# Designing a minibinder for GTP pyrophosphokinase

The target is a bacterial GTP pyrophosphokinase.

Target sequence: MRIDFFKNHIFAFTPKGDIIDFPEEATPVDFAYAIHSEVGNRTMGAKADGNIVPLNYNIKNGQVIEILTSKENKKPSRDWLRFVKTSLAKSHIKKAIKESGLA

Starting binder: SERKERLAERLIRLLREINTAPNLKEVVEFLVESGRFKQLKELVAGIIKQVRMAGGVVSKEFEREAKELVEQLEAEQ

The two are predicted to dock like this:
Amino acid sequence: MRIDFFKNHIFAFTPKGDIIDFPEEATPVDFAYAIHSEVGNRTMGAKADGNIVPLNYNIKNGQVIEILTSKENKKPSRDWLRFVKTSLAKSHIKKAIKESGLA
Amino acid sequence: SERKERLAERLIRLLREINTAPNLKEVVEFLVESGRFKQLKELVAGIIKQVRMAGGVVSKEFEREAKELVEQLEAEQ
């Protein structure tokens, strides 16, 4: 039963129409990791409903979120841990930092 | 109810004309069964918005039909 899921959670759309759900106050970084770990790691920016937003932006229910990615290998910023909300994003960021020797 | 289930199926079939997300049916059914009609309205509006942002066309008739189905579903509870 997922009855509490949408009470305190939101959903947003990819530009292709995929539906992704996550907790309130989720950010584009949370959204990017929900797509794929490499998308998350390569995140350089985001758009919400066609407008550039900061990576700590709180996504609003029903928005279309586009993640702007680097073409090169990129590592997440340690500062992202200050604002991401999902355990998935936190886990991937911590893993990438540990592997880079920055931890 | 049987009417609520048929209305939800009609809404899913209608939305499927413009959205291919694998979880569309699951999301619609969850929102209907849980009585979260504000979120269901936001889902429908968001799907239509996404299509228009991608350069697609969603007619006023389509939009009206989708909204009417949501209103009918809300009235069934």

All structures and binding outcomes here come from computed predictions, not from measurements.

## 1. Q39E, I47V, K49R and Q50A

Carrying these four helix 3 substitutions, the binder is predicted to bind more weakly than the starting design, which remains the incumbent. Binder Q50 hydrogen-bonds to the backbone of target P15 and rests against P15, G17 and V64; alanine only grazes them. Binder R49 keeps the salt bridge to target D49 but drops the backbone hydrogen bond to G62, while E39 and V47 change little. Lost hydrogen bonds may explain the decline, though no substitution is isolated.

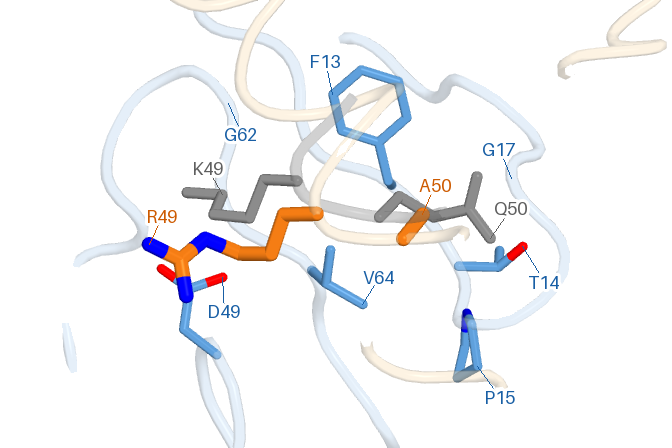
Q50A and K49R, with old side chains in gray, new ones in orange and target residues, including P15, D49 and V64, in blue. Each close-up shows one of several predicted models, with close polar atoms joined by dashes; some don't hold up in repeat predictions, and the text doesn't count them.

## 2. N23M

Owing to N23M, the modelled complex strengthens. This helix 2 position trades a hydrogen bond to the backbone of target I19 for packing against target D21. Binder V27 now meets target F11 and binder Q39 bonds to the H9 backbone, although two other contacts lapse. The long, flexible methionine seems to seat the binder better. This mutant becomes the incumbent.

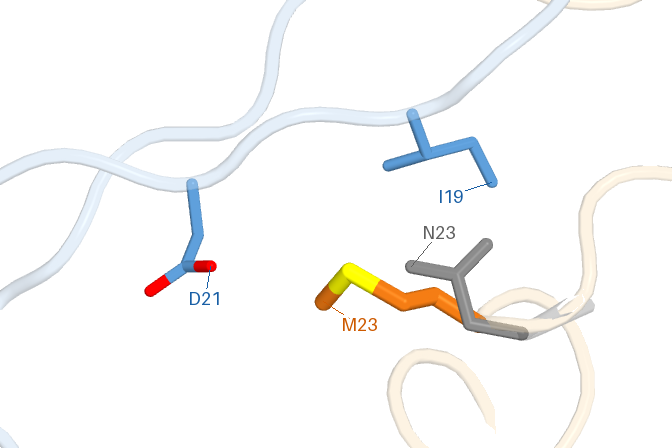
N23M beside target I19 and D21.

## 3. M23S

With M23S, predicted binding worsens sharply. Serine gives up the contact with target D21 and only brushes I19. It is probably too short to replace either methionine's packing or asparagine's hydrogen bond, so M23 stays.

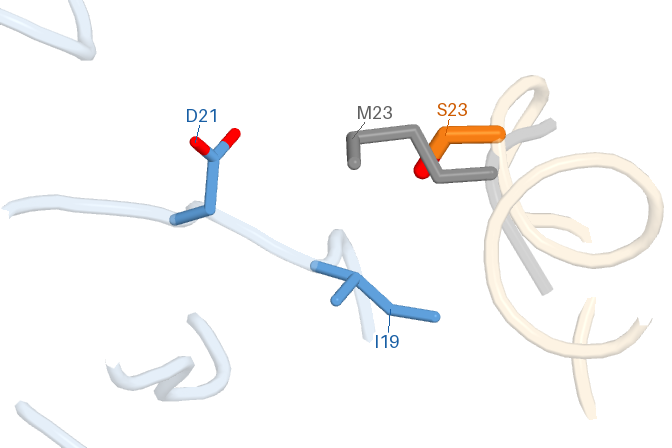
M23S near target I19 and D21.

## 4. K49T

All told, the K49T mutant is expected to bind much more weakly. Binder K49 lies against target D49, forms a salt bridge with it and hydrogen-bonds to the G62 backbone. Short, neutral threonine does none of this, and binder M23 and L24 also lose their packing. The site appears to need both reach and positive charge.

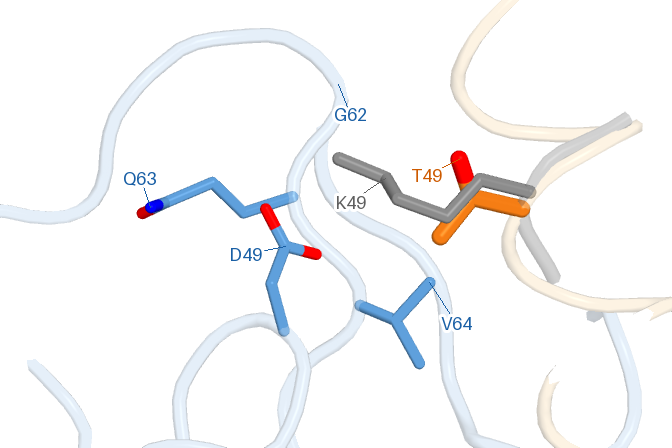
K49T with target D49, G62 and V64.

## 5. M23N, F30Y, I47V and Q50A

Relative to the incumbent, this mutant probably binds worse, according to the model. In helix 2, binder Y30 gains packing on target F5 and F6 and a hydrogen bond to the F5 backbone, and V47 still meets target F13. However, M23N undoes the earlier improvement, and Q50A again removes the bond to target P15. Such losses could mask a useful substitution.

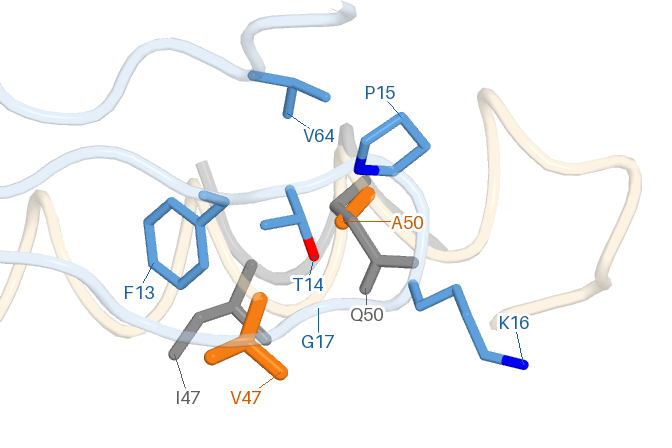
Q50A and I47V near target F13, P15 and V64.

## 6. A21S, L31E, L43Q and M53A

Carrying these substitutions, the binder has a far weaker predicted interaction and no reliable pose. In the incumbent, binder A21 sits against target D18 and I19, L31 against F11, L43 against F13, and M53 against D49 and V64. Making three nonpolar side chains polar and shortening the fourth plausibly strips away too much hydrophobic contact.

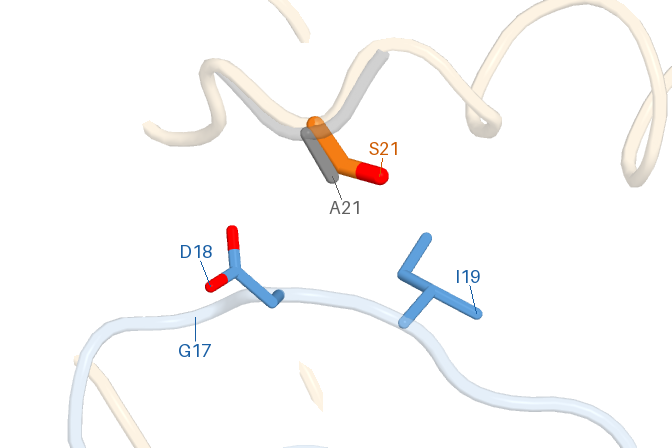
A21S, laid onto the incumbent's pose, beside target D18 and I19.

## 7. L24I, V27L, L31V and M53Y

Owing to these substitutions, the computed complex weakens greatly, and the pose shifts. Binder I24 scarcely reaches target I19, L27 moves from target F11 to F6 and I19, and V31 loses F11. Binder Y53 finds target P15 and a hydrogen bond to E66, evidently without compensating. The helix 2 replacements are all hydrophobic, which suggests that shape matters too.

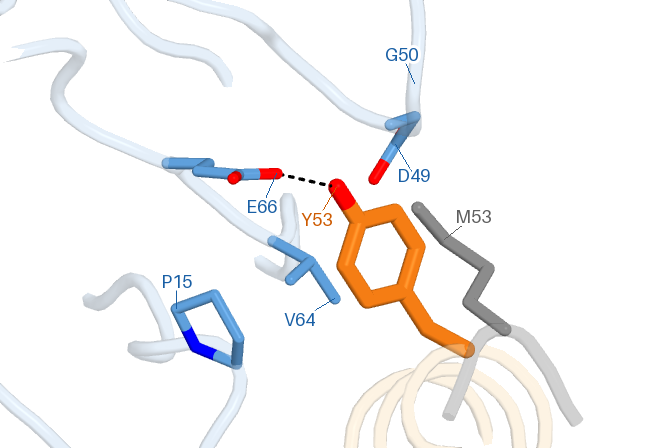
M53Y with target P15, V64 and E66.

## 8. K4R, F30Y, L43V and K49R

For this mutant, predicted binding improves. Binder F30 only skims target F6 and F11, whereas Y30 packs against I3, F6 and F11 and hydrogen-bonds to the F6 backbone. Binder position 43 switches from target F13 to F11, R49 preserves lysine's contacts, and R4 in helix 1 makes no lasting contact. Binder Q39 and E42 also gain hydrogen bonds to target N61.

Tyrosine, with both a ring and a hydroxyl, is a plausible contributor, but the credit belongs to the group. All four substitutions join M23 in the new incumbent.

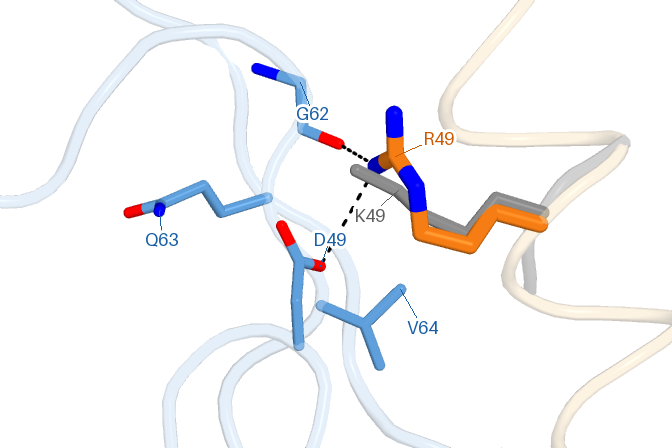
K49R beside target D49 and G62.

## 9. Q39F

All told, the Q39F mutant is predicted to bind about as well as the incumbent. Binder Q39 uses its side chain to hydrogen-bond to target N61 and the H9 backbone. Phenylalanine gives up those bonds but packs on I10 and N61, and its backbone still bonds to N61. Packing seems to offset the polar losses. With no clear gain, Q39 stays.

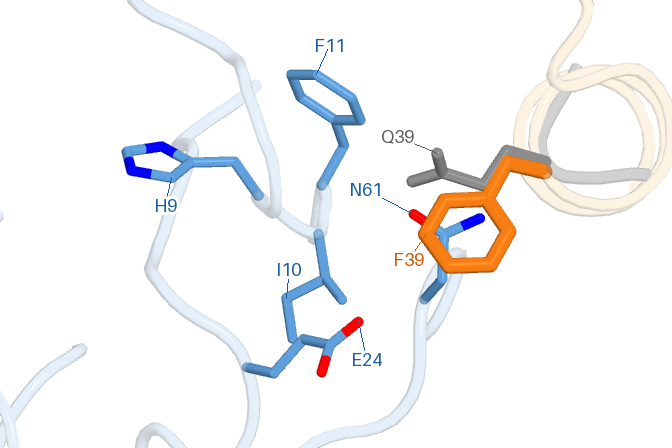
Q39F among target H9, I10 and N61.

## 10. N19D

Relative to the incumbent, N19D is expected to bind far worse. Binder N19, in a loop, hydrogen-bonds to the backbone of target G17. Aspartate loses that bond, and binder M23 loses target D21. Aspartate is similar in size but lacks the amide's hydrogen-bond donor, and its charge may be unwelcome near the target's acidic D18.

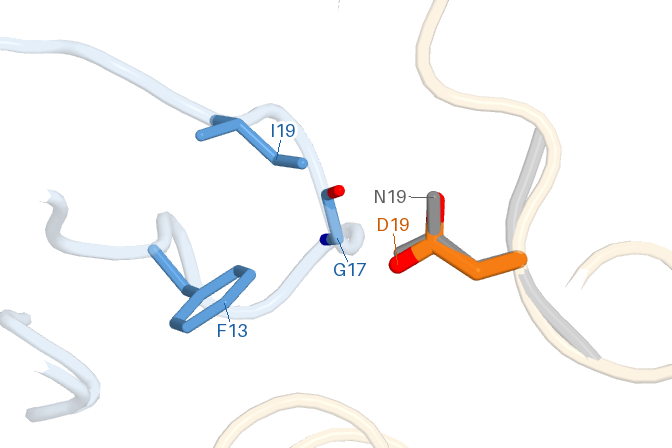
N19D near target G17 and I19.

## 11. N19Q, M23I, V27A and Q39N

Carrying these substitutions, the binder is modelled as much weaker, with no dependable placement. Both amides change length, which could spoil the bonds from binder N19 to target G17 and from binder Q39 to target H9 and N61. The shorter I23 and A27 may also miss target D21 and F11. Without a pose, these remain guesses.

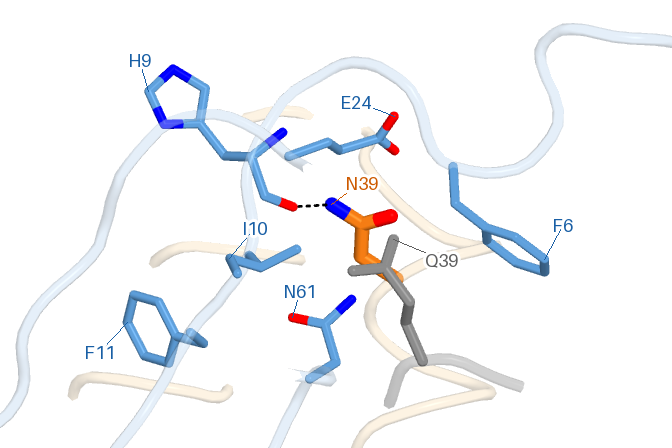
Q39N with target H9, F11 and N61.

## 12. V43K

Owing to V43K alone, the predicted complex weakens severely, and no convincing pose emerges. Binder V43 rests on the ring of target F11. Lysine would push a long, charged side chain into this hydrophobic patch, where the cost of shedding water is probably high.

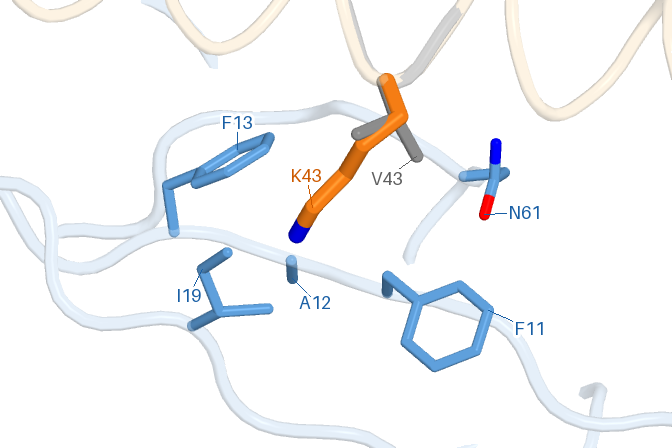
V43K, laid onto the incumbent's pose, near target F11 and F13.

## 13. E29Y, V43S, R49E and Q50E

Here computed binding worsens greatly, leaving the pose uncertain. Binder E29 has no steady contact to lose, but S43 makes the partner of target F11 polar. Binder E49 would face target D49 with a like charge, and E50 lacks the donor that glutamine offers the target's P15 backbone. Any of these three could contribute.

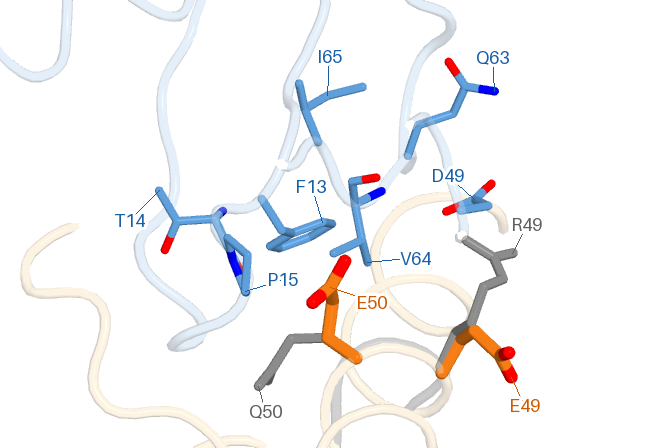
Q50E and R49E, laid onto the incumbent's pose, near target P15, D49 and V64.

## 14. M23N, Y30F, V43L and R49K

All told, this mutant is predicted to bind much more weakly. It restores the starting sequence except for R4, so K4R alone cannot account for the progress. Binder K49 matches arginine's contacts, and L43 reaches both target F11 and F13. But N23 loses target F6 and D21, F30 loses the F6 backbone bond, and binder V27, F30 and L31 all lack packing on F11. This points toward helix 2 as a source of the incumbent's advantage.

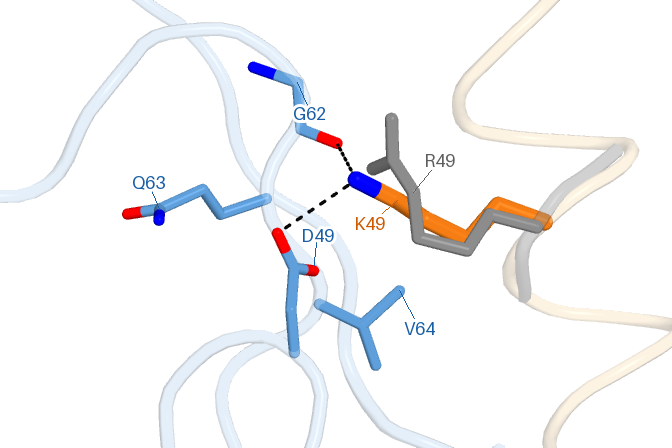
R49K with target D49 and G62.

## 15. E42K

Relative to the incumbent, E42K binds far worse in the model. Binder E42, in helix 3, accepts a hydrogen bond from target N61. Lysine still lies against N61, but its side chain cannot accept that bond, and the backbone bond from binder Q39 to N61 disappears too. Disruption of this small network is a likely cause.

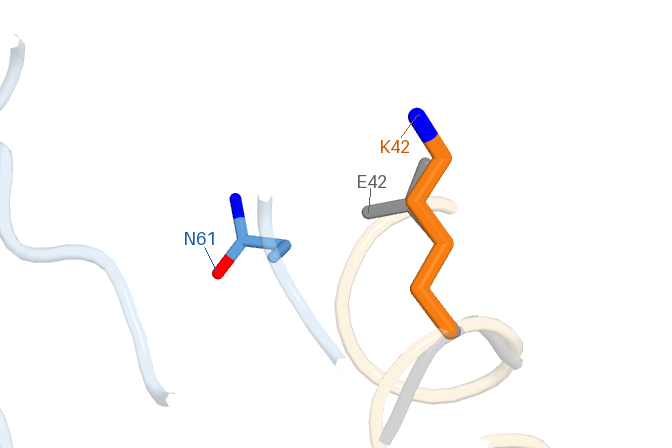
E42K beside target N61.

## 16. L24H

Carrying L24H, the binder forms a much weaker predicted interaction. Histidine keeps leucine's contact with target I19 and adds F13 and a hydrogen bond to the G17 backbone. Other contacts appear as well, while binder A21 loses target D18 and I19. The contacts do not readily explain so large a drop; burying a polar ring may be costly.

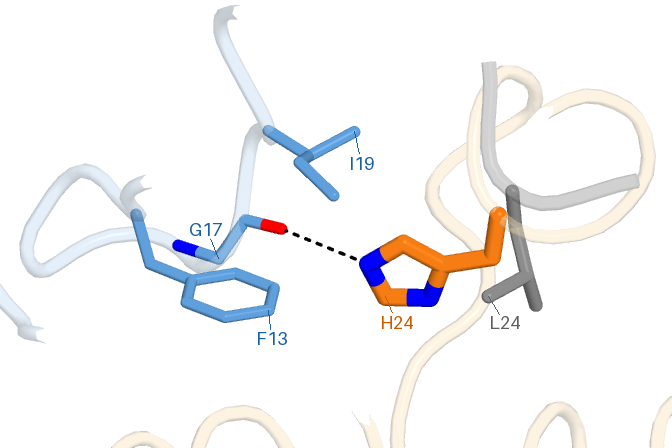
L24H among target F13, G17 and I19.

## 17. L24T, V27T, Y30K and L31Q

Owing to these substitutions, the modelled complex weakens drastically and has no trustworthy pose. Together, the original helix 2 side chains cover target I3, F6, F11 and I19. Making all four polar or charged presumably removes the hydrophobic face that fits this surface.

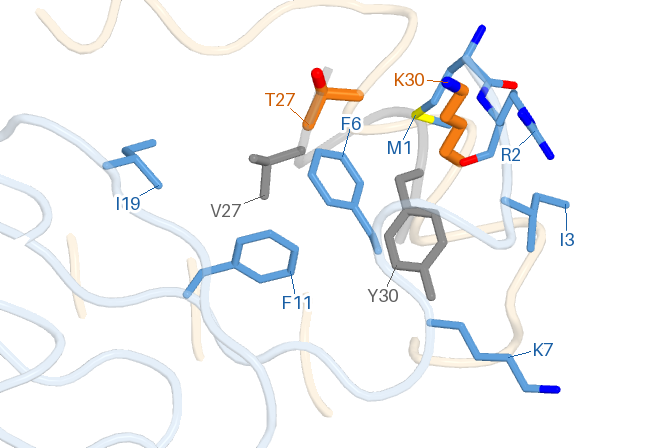
Y30K and V27T, laid onto the incumbent's pose, near target I3, F6, F11 and I19.

## What the target wants

The best design is mutant 8, carrying K4R, N23M, F30Y, L43V and K49R. It is predicted to bind far better than the starting design, with a confidently modelled interface.

Final binder: SERRERLAERLIRLLREINTAPMLKEVVEYLVESGRFKQLKEVVAGIIRQVRMAGGVVSKEFEREAKELVEQLEAEQ

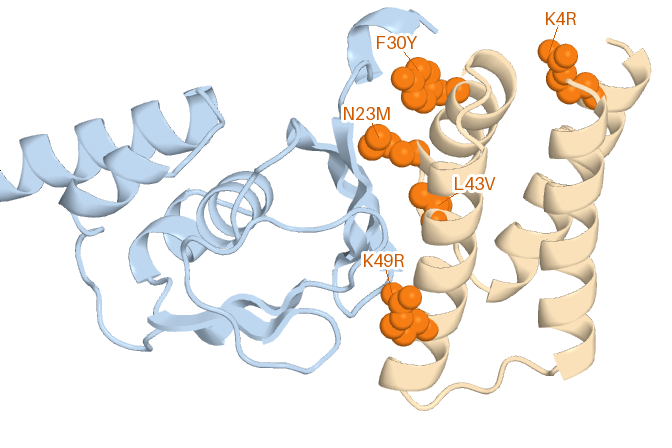
The final complex, with the target in pale blue, the binder in pale orange and side chains that differ from the start as orange spheres.

The predictions favor a well-fitted hydrophobic core. Binder V27, L31 and V43 gather on target F11, L24 and A21 on I19, I47 on F13, and M53 on D49 and V64. Position 23 does best with a long methionine reaching target F6 and D21, and Y30 combines aromatic packing with a bond to the F6 backbone. Several of these residues were changed only in groups, so their individual value is less certain.

Around the core, the predictions favor specific polar partners: binder N19 for the target's G17 backbone, E42 for N61, Q50 for the P15 backbone, and lysine or arginine at binder position 49 for target D49 and G62. Binder position 39 accepts either glutamine or phenylalanine.

They disfavor polar or charged side chains in the core, short ones at binder positions 23 and 49, aspartate at 19 and lysine at 42. An extra contact does not by itself mean stronger predicted binding.